The target was the conjugative accessory protein mbeC from Oscillospiraceae, or possibly one domain of it. The site ran along a largely helical surface that mixed hydrophobic and polar side chains.

Target sequence: MKRNNVKQITIRLTADEYAHVKQLSKSSGLKMEPAIRALVMGVNLYPRPPDEYAEIRRQLAAIGNNINQITRAVNARGFATKEDIAAITAAQEKIWSITERL

Starting minibinder, 64 residues: MSLEEAAEIILELLLHIVVIAIIFSDDDDDDGDDFFSFGSSVFKNVSSFFRIVERQERERRERE

A model of the two together, with the target as the first chain:
Amino acid sequence: MKRNNVKQITIRLTADEYAHVKQLSKSSGLKMEPAIRALVMGVNLYPRPPDEYAEIRRQLAAIGNNINQITRAVNARGFATKEDIAAITAAQEKIWSITERL
Amino acid sequence: MSLEEAAEIILELLLHIVVIAIIFSDDDDDDGDDFFSFGSSVFKNVSSFFRIVERQERERRERE
Repeated sequence: MKRNNVKQITIRLTADEYAHVKQLSKSSGLKMEPAIRALVMGVNLYPRPPDEYAEIRRQLAAIGNNINQITRAVNARGFATKEDIAAITAAQEKIWSITERL
Repeated sequence: MSLEEAAEIILELLLHIVVIAIIFSDDDDDDGDDFFSFGSSVFKNVSSFFRIVERQERERRERE
């Protein structure tokens, strides 16, 4: 008789993690392997949404590029205008708005 | 705009840039260095911008 769909992994657990799994095994009446299998099949992990992370990084990079363009021009001219200061202030407020949602 | 107001805005911007660079730096990701390098460029340019604004405000006050 062949069991073709069994994969084996090896993990390391802290003493507290091992004690927790052992407690669940005792309370459930399952041996360790079926108790672990039940936890794996019954738990949903929520990965960080990659599209939201990438979009936030793209928005921050675009704002940073705008800041660089403004500050490079000011640094080359040697003076800042009121419009330059207002643009930097607006860019800072936009960065704060994006990071506040994190 | 007063020098104090400009300095506060610039300092907050520099702090946000540092926080963003830390949050989006990933210890196990090759791309973390590229984003940190970008943040360093922005920080340098904003620091130079602040020195210009500070000097400009000091010169304006001396004329008054």

The binder's first helix lay against target residues including Y53, L60, T89, I95 and W96, while its second followed the target from R57 past G64 to the loop at G78–A80. All structures were computed rather than measured, so every effect on binding is a prediction.

The first variant combined E12K and F49H, and predicted affinity decreased sharply. Binder E12 had only grazed target Q92, whereas binder F49 had nestled among target T71, V74, A80, I85 and I88. The variant could not be placed reliably. A polar imidazole in this hydrophobic patch was the likelier cause, although the charge reversal may have contributed.

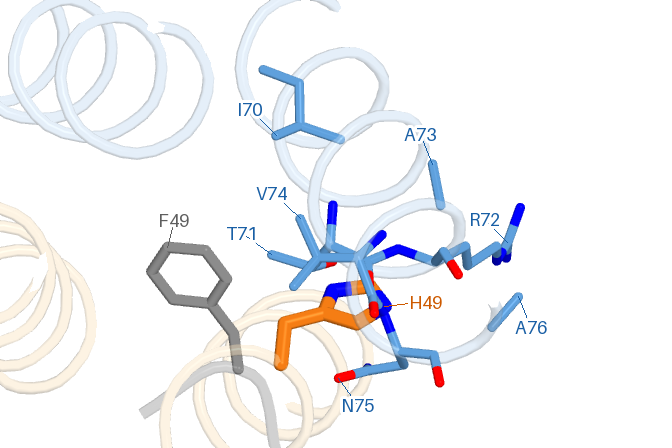
F49H overlaid on the earlier pose near target T71, V74 and N75, with the old side chain gray, the new one orange and target residues blue. These views use one predicted model apiece and draw its polar contacts as dashes; the text counts only contacts that most of the models share.

With I20V, predicted affinity was essentially unchanged, and the starting design remained the baseline. The shorter side chain kept target L60 but lost I95. Elsewhere, binder H16 gained a hydrogen bond to target T99, and binder F49 left target A80.

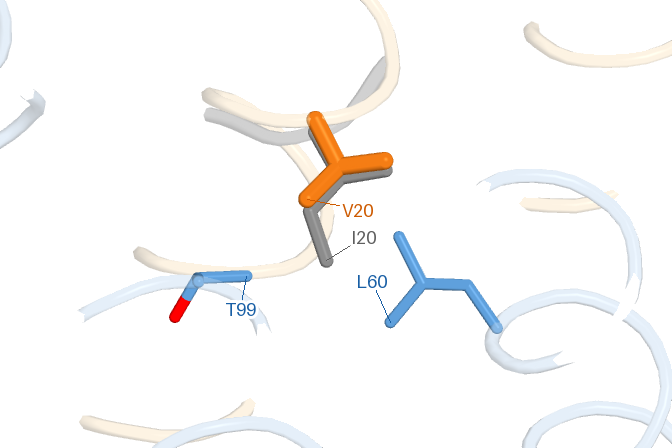
I20V beside target L60 and T99, with the old binder overlaid on the new pose.

Combining E12S, I20R and F24R decreased predicted affinity and left the binding mode uncertain. Binder I20 and F24 had together covered target Y53, I56, L60 and I95, a nonpolar surface probably ill suited to charged arginines.

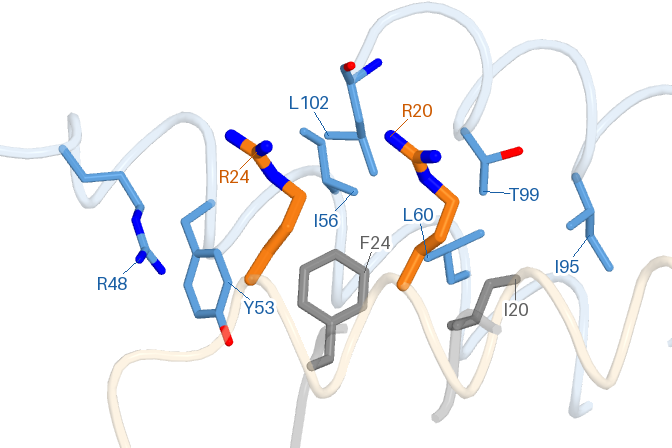
F24R and I20R overlaid on the earlier pose near target Y53, I56, L60 and I95.

H16L, F24L and G39M together improved the modelled interface and entered the baseline. Binder H16 had touched target I95 and W96, and the leucine now met Q92 and W96. Binder L24 kept target Y53 and exchanged I56 and L60 for R57, to which its backbone hydrogen-bonded. Target R57 also gained a salt bridge with binder D29, while binder position 39 still made no lasting contact. Leucine may have suited the tryptophan face better than histidine, but no change could be credited individually.

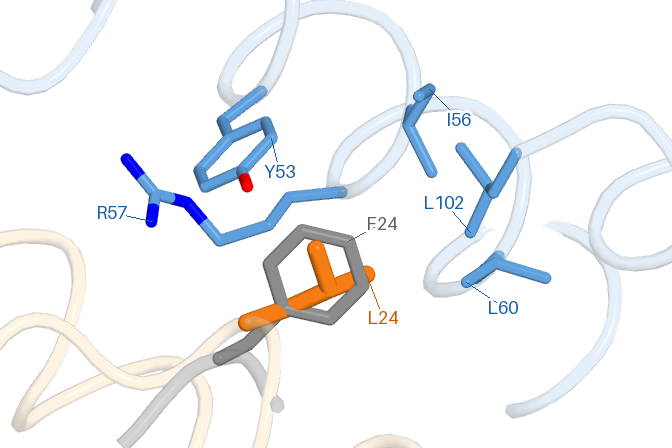
F24L among target Y53, I56, R57, L60 and L102.

A variant carrying L13S, L16I and D27W showed a large decrease in predicted affinity and had no dependable placement. Binder L13 had rested on target I67 and Q92, and binder L16 on target Q92 and W96, while binder loop residue D27 only skimmed target R48. Serine plausibly removed needed hydrophobic bulk, and isoleucine's branching may have added strain.

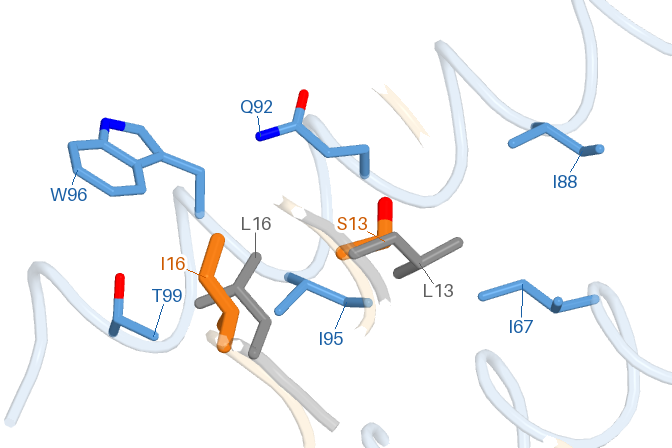
L16I and L13S near target I67, Q92, I95 and W96.

V42H alone made the modelled interface deteriorate severely, leaving no trustworthy arrangement. Binder V42 had fitted against target G64 and I67. Glycine lets a neighbouring helix approach closely, so there was probably little room for a larger, polar ring.

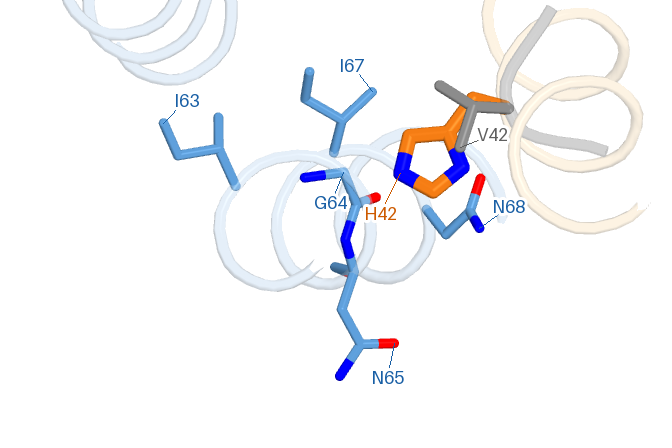
V42H overlaid on the earlier pose beside target G64, I67 and N68.

When L24I, D29E and F38W were introduced, predicted affinity decreased. The binder shifted, its I24 retained only a glancing contact with target R57, and its E29 did not preserve the salt bridge. Binder W38 kept target G64 and hydrogen-bonded to N65 but lost A61. Either the weakened hold on the arginine or the bulkier ring could have been responsible.

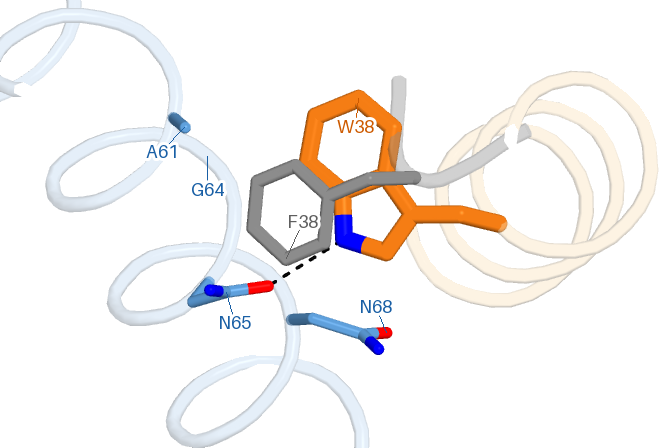
F38W facing target A61, G64, N65 and N68.

The single change F38H increased predicted affinity and was carried forward. Phenylalanine had simply lain against target A61, G64 and N65. Histidine still touched A61 and N65, and added hydrogen bonds to N65 and the A61 backbone. A compact ring with polar nitrogens appeared to match this partly polar stretch.

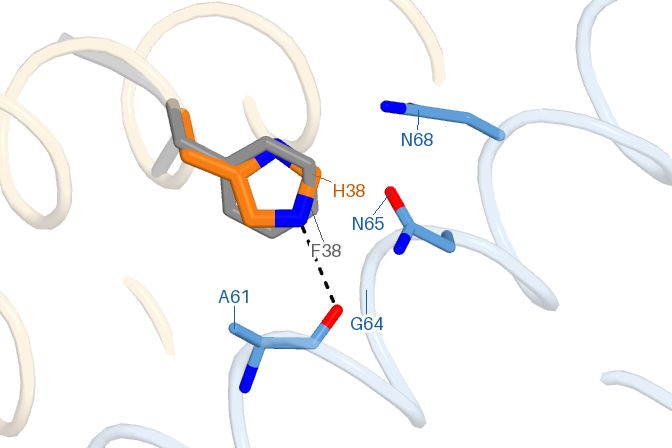
F38H facing target A61, G64, N65 and N68.

Pairing F35I with I52F produced a steep decrease in predicted affinity, with no credible binding mode. Binder F35 had covered target R57 and L60, and binder I52 had tucked against target V74, N75, G78 and F79. Both changes preserved hydrophobicity, suggesting that shape mattered at one or both positions.

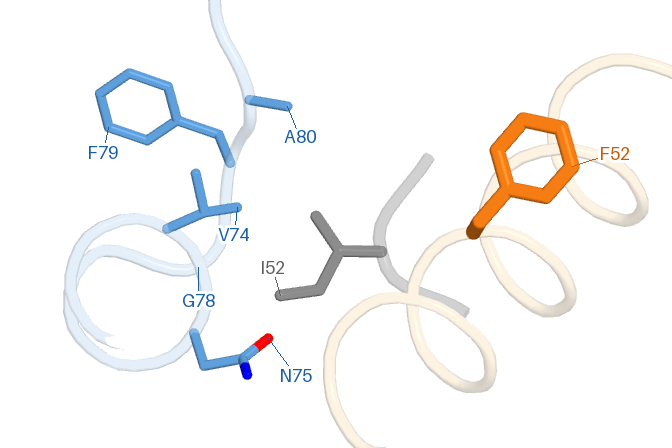
I52F overlaid on the earlier pose near target V74, N75, G78 and F79.

With F49E, the modelled interface deteriorated drastically, and the binder's position became uncertain. The phenylalanine had occupied the patch formed by target T71, V74, A80 and I88. Burying a carboxylate there would be costly, consistent with the earlier variant that carried histidine at this position.

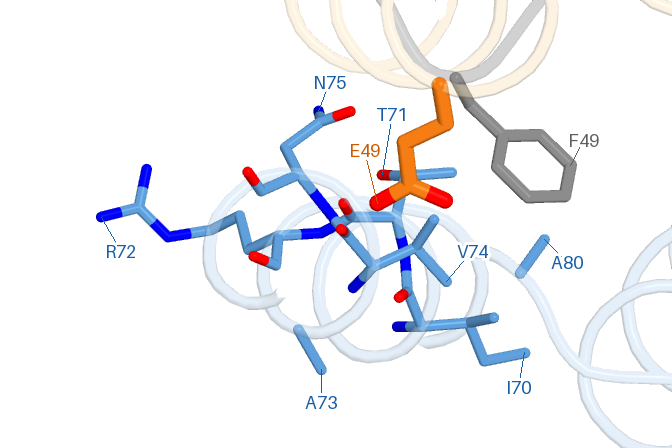
F49E overlaid on the earlier pose near target T71, V74, N75 and A80.

I9T, D31Q and V42Y jointly caused a large decrease in predicted affinity, and no reliable complex emerged. Binder I9 had contacted target T89, whereas binder D31 had no regular partner. The main suspect was tyrosine crowding target G64 and I67, since histidine alone had been poorly tolerated there.

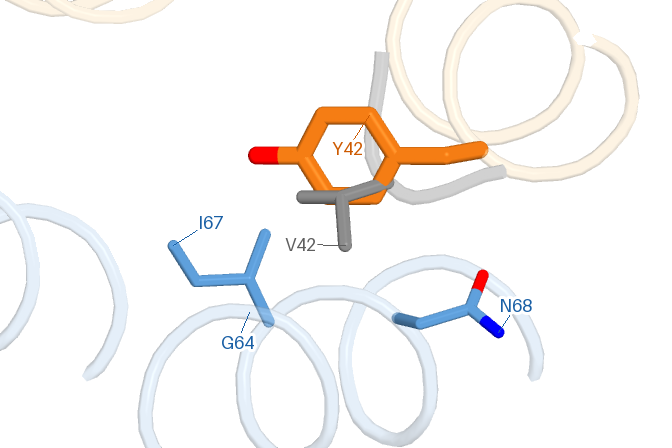
V42Y beside target G64, I67 and N68.

The combination of L16V and V42L also decreased predicted affinity greatly. Binder V16 kept target I95 but lost W96, and binder L42 moved from target G64 and I67 to I67 and N68. Binder H38 lost its hydrogen bond to the target A61 backbone, and binder F35 left target L60. The larger residue at 42 may have pushed the helices apart, while the smaller one at 16 reached less far.

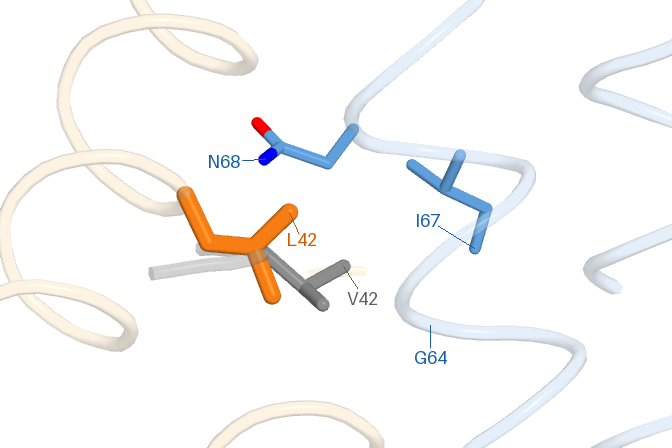
V42L beside target G64, I67 and N68.

For I9L with L16V, predicted affinity again decreased sharply. Binder position 9 still met target T89, and position 16 still met target I95 and W96, although binder E12 lost its hydrogen bond to target Q92. The contacts did not explain so large an effect. The recurrence of L16V cast suspicion on it, but it was never tested alone.

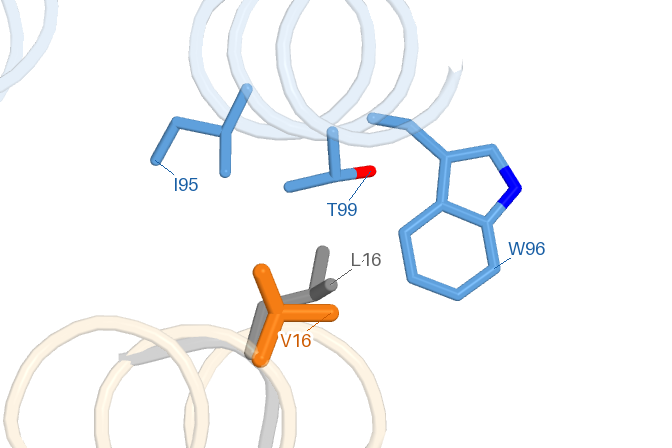
L16V near target I95, W96 and T99, with the old binder overlaid on the new pose.

After G32A and F49L, the modelled interface improved, and both joined the baseline. Binder A32 brushed target R57. Binder L49 retained target T71, V74 and I88, giving up A80 and a backbone hydrogen bond to N75. Meanwhile, binder S48 hydrogen-bonded to target N75, and binder N45 settled against target T71. Leucine may have allowed closer seating and alanine may have stabilized the helix, but their contributions were not separated.

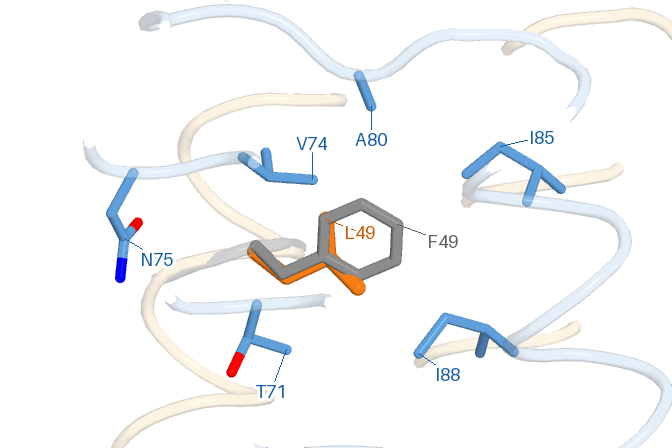
F49L among target T71, V74, N75, A80 and I88.

I9V left predicted affinity about level and was not adopted. Valine touched target T89 as isoleucine had, so the extra methyl group seemed dispensable.

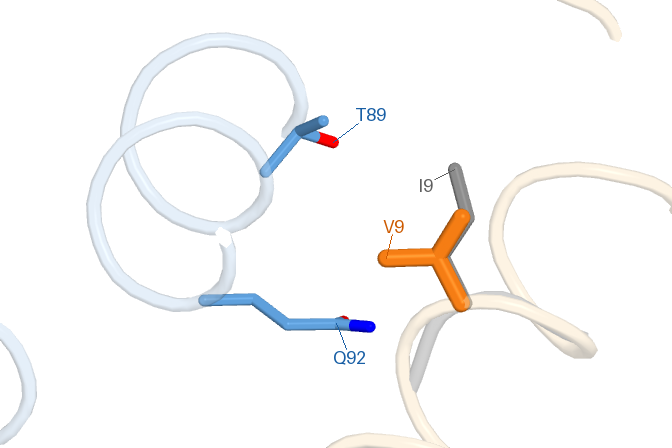
I9V near target T89 and Q92.

Testing I9V together with S47V and S48G likewise made little difference to predicted affinity, and the baseline stood. Binder V9 kept target T89, and binder position 47 remained without a steady partner. Binder G48 lost the serine's hydrogen bond to target N75, while binder I52 regained target G78. That bond was apparently either minor or compensated.

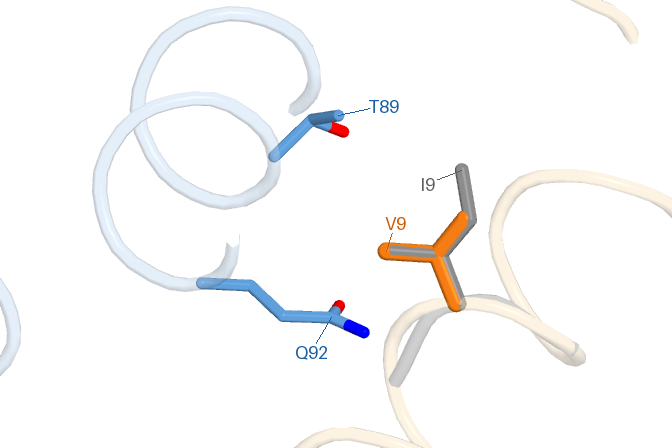
I9V in the combined variant, near target T89 and Q92.

With I9E, L16K and V53F, the modelled interface deteriorated greatly. The binder shifted: its E9 left target T89 and only grazed Q92, and its K16 lost target I95 and W96. Binder F53 pressed on target A80, which valine had merely brushed, but binder I20 and L24 lost their packing against target L60 and R57. Charges on the first helix's hydrophobic face probably drove the displacement.

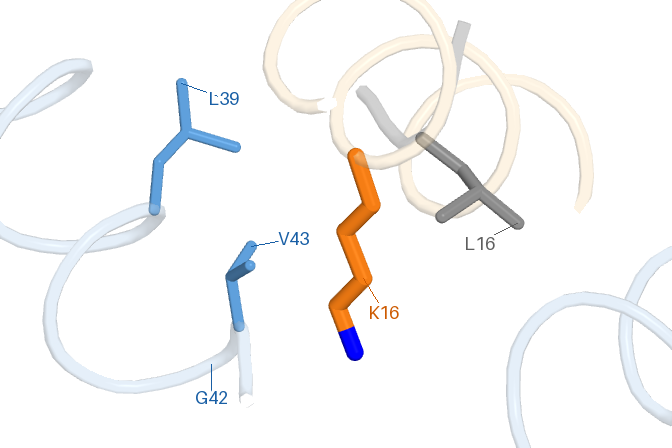
L16K with target L39, G42 and V43, with the old binder overlaid on the new pose.

The best design carried H16L, F24L, G32A, F38H, G39M and F49L. Its predicted affinity was far higher than that of the starting design, and its interface was modelled with confidence.

Final sequence: MSLEEAAEIILELLLLIVVIAIILSDDDDDDADDFFSHMSSVFKNVSSLFRIVERQERERRERE

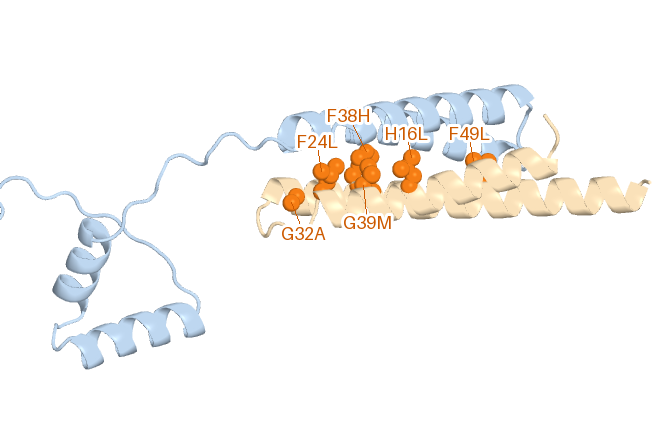
The final complex, with the target pale blue, the binder pale orange and side chains that differ from the start as orange spheres.

Overall, the predictions favored a binder presenting a well-fitted hydrophobic face across two helices. On the first, this meant isoleucine or valine at 9 and 20, against target T89 and L60, and leucines at 13, 16 and 24, against target Q92, I95/W96 and Y53/R57, although those leucines were only varied alongside other changes. On the second, the clearest preferences were a small valine at 42 opposite target G64, a hydrophobic residue such as leucine at 49 against target T71, V74 and I88, and histidine at 38 to hydrogen-bond with target A61 and N65. Binder F35 and I52 extended the packing, and binder N45 and Q56 added hydrogen bonds. The predictions disfavored bulk at binder position 42 and polar or charged residues at 49. Less directly, they argued against β-branched residues at 16 and charges along the first helix's hydrophobic face.